The surface this binder covers is part helix and part loop: a largely nonpolar helical face, bordered by a tyrosine and an arginine, beside an extended strand of loop that offers both greasy side chains and exposed backbone. It belongs to a DUF982 domain-containing protein from Mesorhizobium.

The target's sequence: MSQKHRDLDYLIQHYIECRRGKPWPLSVSAAVVAIRTVFRGCLASDYELATLIARAAVSRGQIVDFDLNEPAQAA

The starting design, a 90-residue minibinder: MSAEEARRFIIRFAFFLEVLESLGMSPEEIERVMRRNNPEKAELYSRIKGYGDDEERILRAIYRYFRDVKGVSEEDARELAELFRELRRR

Every structure and outcome here comes from a prediction model, and nothing has been measured at the bench.

At the outset, the binder's helix 1 makes most of the contact, lying across the target's helical face from Y47 to V58 and its loop from F66 to P71. Helix 2 reaches the same loop at I63 and V64. Each variant is compared with the incumbent, the best design up to that point.

## Leucine at 37

What does N37L do in the binder's helix 2? It scores far below the starting design. Asparagine here rests against the target's I63 and hydrogen-bonds to the backbone of V64. Leucine is similar in size but has no polar group to offer, and the model no longer places the binder with confidence. The lost bond is a likely cause.

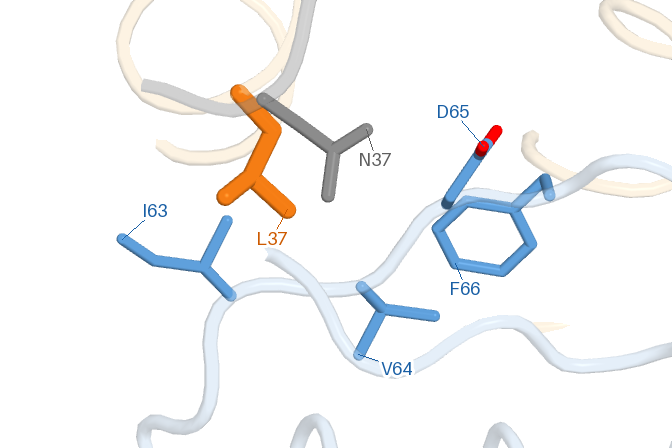
N37L beside target residues I63, V64, D65 and F66, with the old side chain in gray, the new one in orange and the target in blue. The close-ups each come from a single predicted structure, whose polar contacts are dashed; some don't hold up in repeat predictions, and the text doesn't count them.

## Tyrosine at 16

How does F16Y fare in helix 1? The predicted effect is negative. The binder's F16 lies against the target's F66, and adding a hydroxyl to its ring leaves no reliable binding pose. Perhaps the spot has no room for a longer side chain, or no partner for a polar tip.

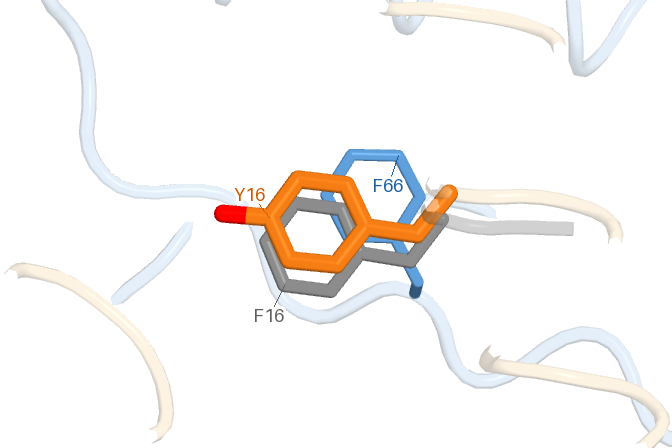
F16Y with the target's F66.

## Phenylalanine at 11

What comes of I11F, earlier in the same helix? The calculation strongly favors it, and it becomes the incumbent. Isoleucine reaches only the target's P71, whereas phenylalanine also meets Y47, L68, N69 and E70. The broad ring seems to fill the space between the target's helix and loop. Nearby, the binder's E18 settles against target Y47, and its V19 against T51.

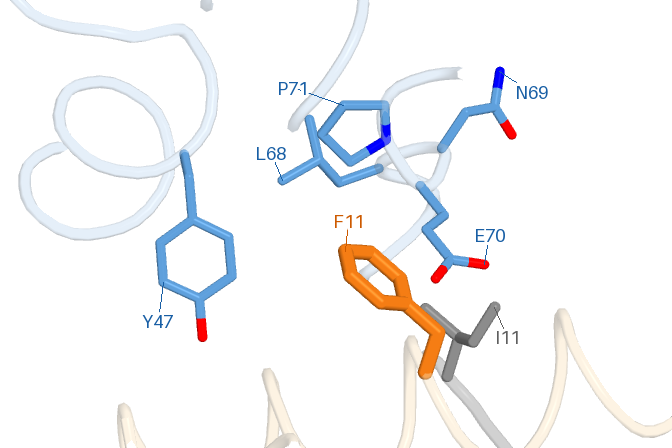
I11F among the target's Y47, L68, N69, E70 and P71.

## Leucine at 15

What happens with F15L, one turn further along? This variant scores far below the incumbent. The binder's F15 sits amid the target's Y47, A50, T51, F66 and L68. Leucine keeps most of these neighbors but loses A50, while the binder's R12 gains contact with F66. That is a small change for so large a drop, which suggests that the ring's size and flat shape matter.

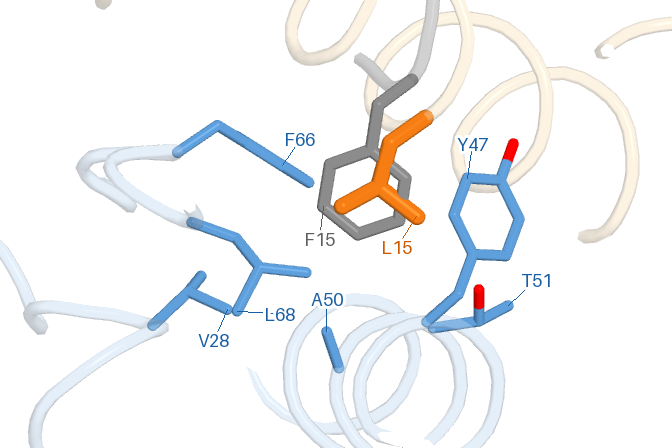
F15L with target residues V28, Y47, A50, T51, F66 and L68.

## Aspartate at 19

How does the calculation treat V19D in helix 1? It is heavily disfavored. Valine nestles among the target's T51, A54, R55 and F66, and with aspartate the model finds no convincing way to dock the binder. Although R55 might look like a charge partner, this mostly nonpolar hollow is probably a costly place to bury a carboxylate.

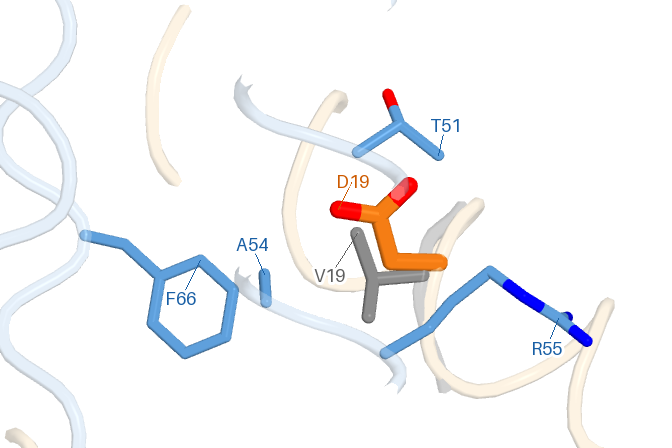
V19D laid onto the earlier design's pose, with the target's T51, A54, R55 and F66.

## Phenylalanine at 65

What is the effect of Y65F in the binder's helix 4? The prediction is essentially unchanged, so the incumbent stays. Neither ring makes lasting contact with the target, and removing the hydroxyl takes nothing from the interface.

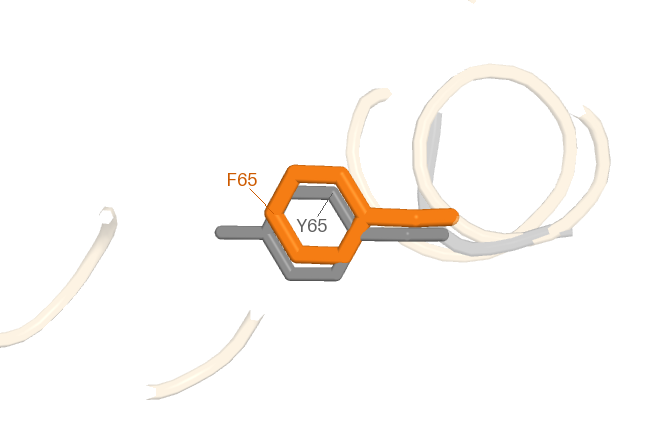
Y65F, with no target residue near enough to draw.

## Asparagine at 12

Where does R12N, in helix 1, leave the design? It scores above the incumbent and takes its place. Arginine lies along the target's D67 and hydrogen-bonds to N69 and to the backbone of D67 and L68. The shorter asparagine keeps the L68 bond and fits against F66, D67 and L68.

Meanwhile the binder's R8, a turn away, picks up the same hydrogen bonds that R12 made, though V19 loses touch with target T51. The gain may come from two residues sharing the loop.

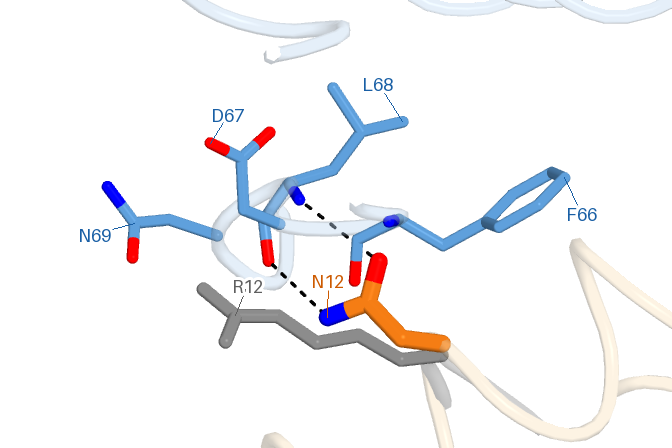
R12N next to the target's F66, D67, L68 and N69.

## Glutamate at 64

What does the charge reversal R64E do in the binder's helix 4? It scores about level with the incumbent and is not kept. Neither side chain engages the target in any consistent way. Elsewhere, the binder's R90 gains packing and a hydrogen bond with target Y47, to no evident benefit.

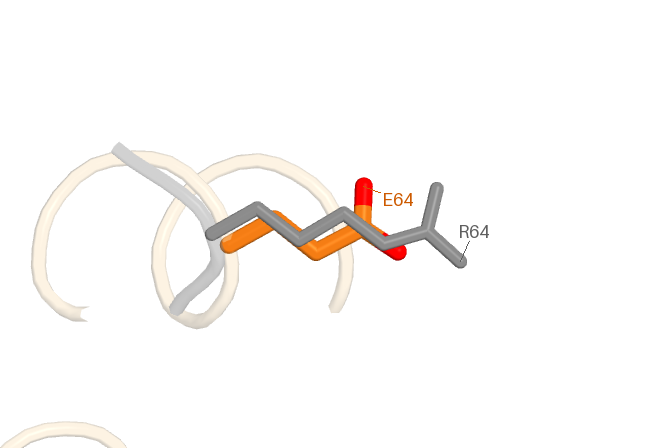
R64E, with no target residue within drawing range.

## Valine at 15

How does F15V compare in helix 1? The predicted effect is strongly negative. In the incumbent, F15 reaches the target's V28 as well as Y47, A50, T51, F66 and L68. With valine, the binder's placement becomes uncertain. A short, branched side chain presumably leaves much of this pocket empty, however hydrophobic it is.

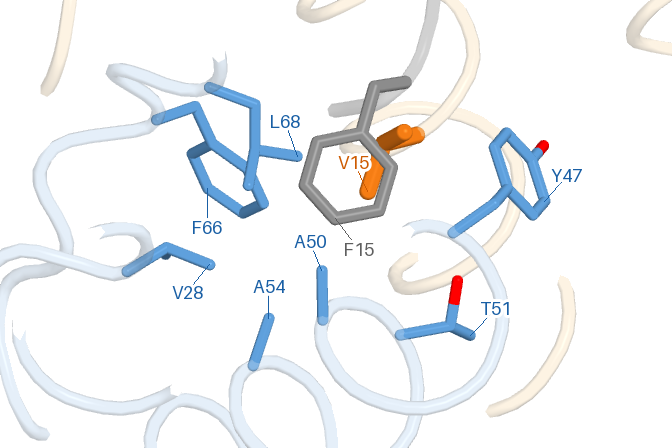
F15V among the target's V28, Y47, A50, T51, A54, F66 and L68.

## Serine at 19

What about V19S, a turn along the helix? It lands far below the incumbent. Valine's contacts with the target's A54, R55 and F66 give way to a complex the model cannot confidently arrange. Serine is uncharged, so charge alone is unlikely to explain the aspartate result. Both mutations remove nonpolar surface that this hollow appears to need.

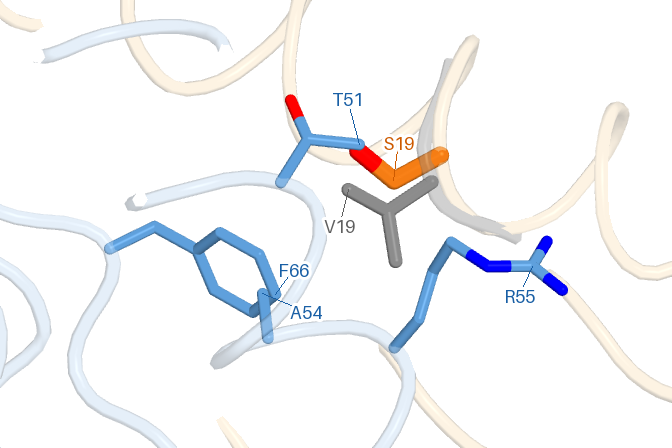
V19S laid onto the earlier design's pose, alongside target residues T51, A54, R55 and F66.

## Tyrosine at 37

What does N37Y bring to helix 2? The calculation disfavors it by a wide margin. Tyrosine actually touches more of the target than asparagine does, spreading over V58, I63, V64 and F66 and hydrogen-bonding to the backbone of Q62. Like leucine, however, it gives up the bond to the V64 backbone. That particular bond may be worth more than the added packing.

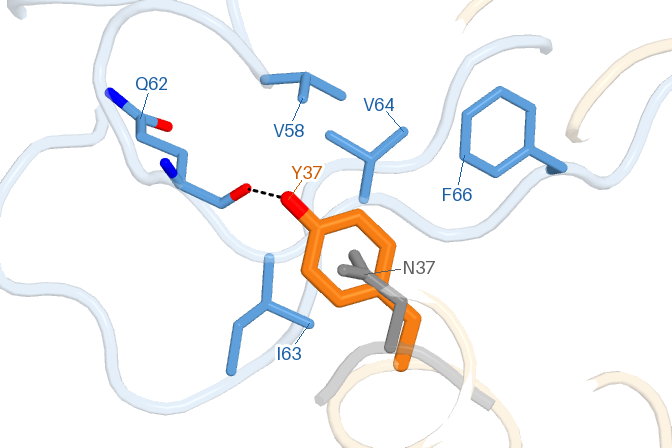
N37Y with the target's V58, Q62, I63, V64 and F66.

## Alanine at 16

How does F16A play out in helix 1? The predicted effect is positive, making this the new incumbent. Alanine still touches the target's F66, just as the ring did. The binder's V19 regains target T51 and its N37 now packs against V64, while its R36 slips off I63. Taken with the tyrosine result, this suggests a tight spot where less bulk lets the neighbors seat better.

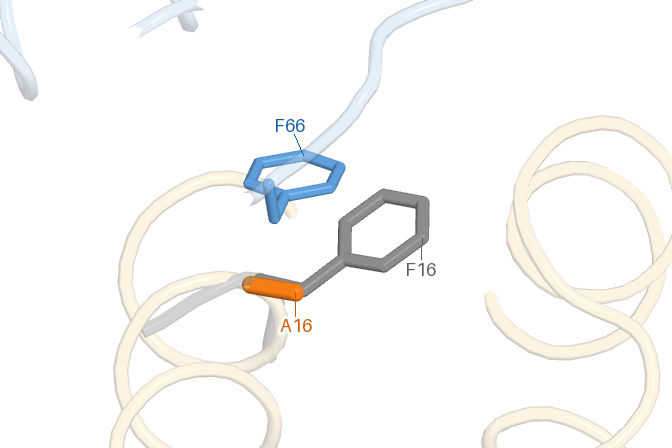
F16A beside the target's F66.

## Arginine at 12

What follows from the reversal N12R, with A16 now in place? The calculation sees little difference, and N12 stays. Arginine reclaims the hydrogen bonds to the target's N69 and the backbone of D67 and L68, and the binder's R8 loses them. Asparagine's packing against F66 and L68 goes too. The contacts do not explain why the earlier gap has closed, so asparagine's advantage may be modest or depend on its surroundings.

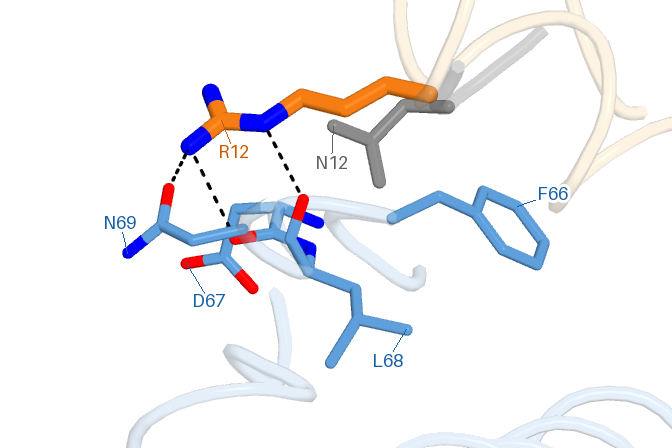
N12R with target residues F66, D67, L68 and N69.

## Glycine at 42

What does A42G change in the binder's helix 3? The predicted effect is neutral, and the mutation is left behind. Position 42 has no persistent contact with the target in either form. The binder's R36 returns to target I63 without shifting the outcome.

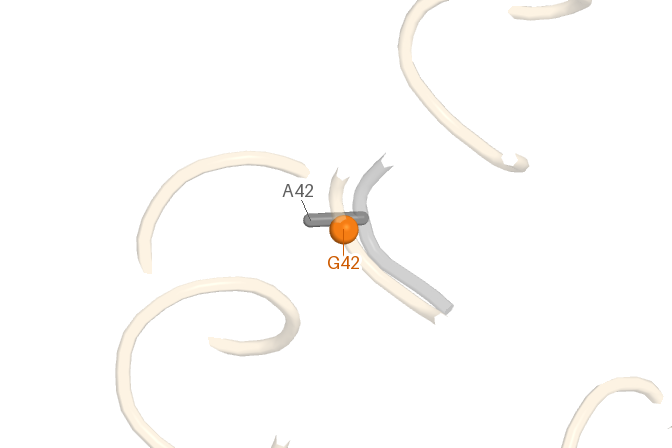
A42G, with no target residue close enough to show.

## Leucine at 15, beside N12 and A16

How does F15L fare now that its neighbors have changed? Again it scores far below the incumbent. Leucine holds the target's Y47, A50, T51, F66 and L68 but falls short of V28. The binder's R8 and R36 also lose their hydrogen bonds to the target backbone at L68 and G61 respectively, although R36 gains contact with I63. A poorer fit in the pocket may loosen the interface's edges.

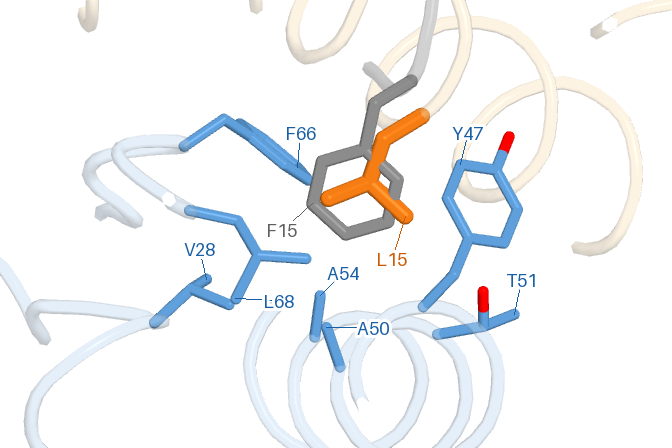
F15L amid the target's V28, Y47, A50, T51, A54, F66 and L68.

## Glutamine at 11

What is the result of F11Q in helix 1? The calculation disfavors it. Phenylalanine spans the target's Y47, L68, E70 and P71, while glutamine touches only N69. The binder's R7 loses its salt bridge to target E70, and R8 its bonds to the backbone of D67 and L68. A new contact between binder L20 and target F66 does not compensate. A flexible polar chain seems a poor substitute for the ring.

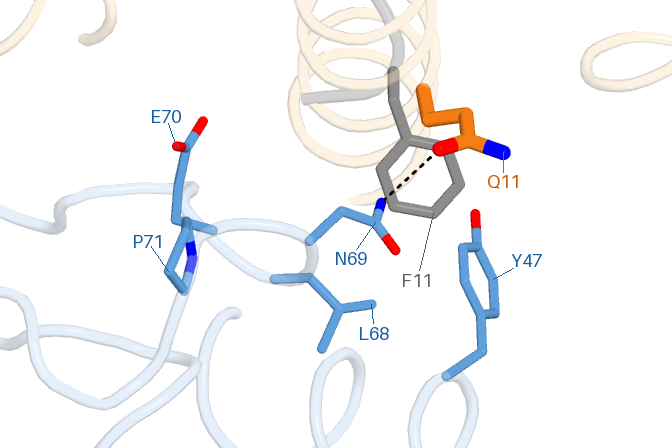
F11Q near the target's Y47, L68, N69, E70 and P71.

## Valine at 11

And F11V, at the same position? It scores below the incumbent. Valine keeps none of the ring's contacts with the target's Y47, L68, E70 and P71, and the binder's R8 loses its hydrogen bond to N69. Alongside isoleucine and glutamine, it suggests that this position needs both reach and a broad nonpolar face.

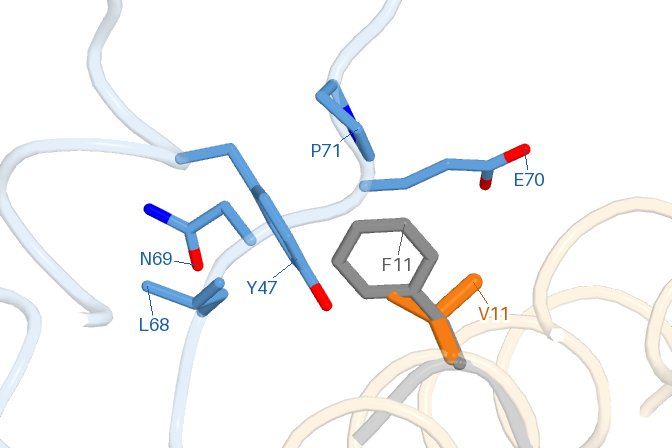
F11V with target residues Y47, L68, N69, E70 and P71.

## Asparagine at 15

Where does F15N land, a turn along helix 1? Its predicted effect is sharply negative. Asparagine touches the target's Y47 and hydrogen-bonds to T51, but abandons V28, A50, F66 and L68. Helix 2 shifts its contacts too: R36 trades the target's G61 backbone for I63, and N37 moves its packing from V64 to D65. A hydrogen bond apparently cannot pay for vacating a hydrophobic pocket.

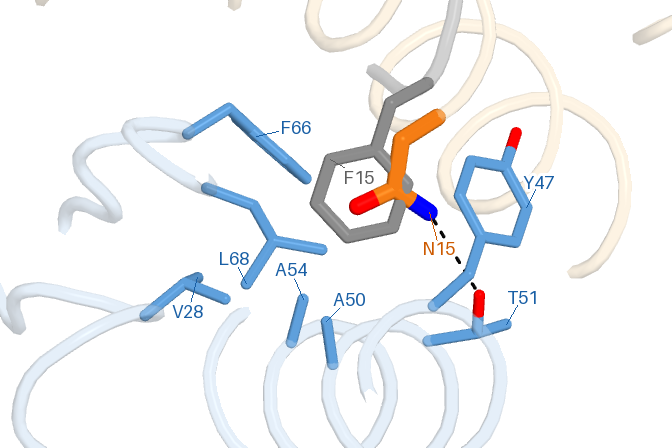
F15N among target residues V28, Y47, A50, T51, A54, F66 and L68.

## What this target wants

The best design overall carries I11F, R12N and F16A. It scores far above the starting design, and its modelled interface is confident.

Its sequence: MSAEEARRFIFNFAFALEVLESLGMSPEEIERVMRRNNPEKAELYSRIKGYGDDEERILRAIYRYFRDVKGVSEEDARELAELFRELRRR

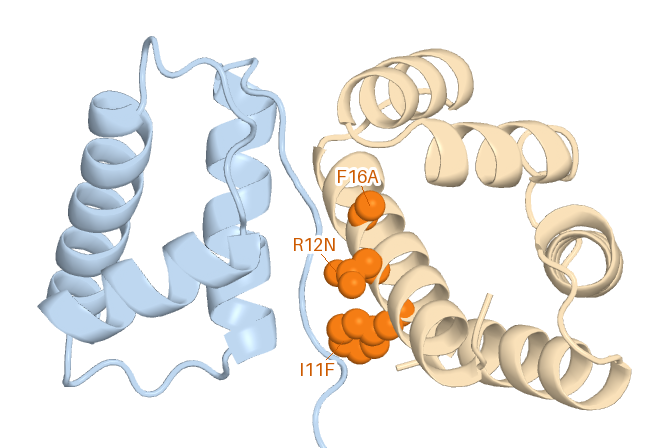
The whole final complex, with the target in pale blue, the binder in pale orange and the side chains that differ from the start as orange spheres.

The predictions favor a nonpolar ridge along the binder's helix 1. F15 fills the pocket lined by the target's V28, Y47, A50, T51, F66 and L68, and F11 bridges from Y47 to the loop at P71. V19 supplies a compact nonpolar side chain against target A54, R55 and F66. Between them, position 16 does best with little bulk, alanine being favored over phenylalanine and tyrosine.

Along the target's loop, the predictions favor polar side chains that bond to its backbone. The binder's N37 does this at V64. Either asparagine or arginine serves at position 12, with asparagine leaving R8 to bond to target D67, L68 and N69. At the rim, binder R7 pairs with target E70, E18 bonds to Y47, S22 to R55 and R36 to G61, while L20 and L23 cover V58, though none of these was mutated.

The calculation argues against smaller or polar replacements at binder positions 11 and 15, polar ones at 19, large rings at 16, and trading N37's backbone bond for extra packing. The mutations tried away from the interface, at 42, 64 and 65, make little predicted difference.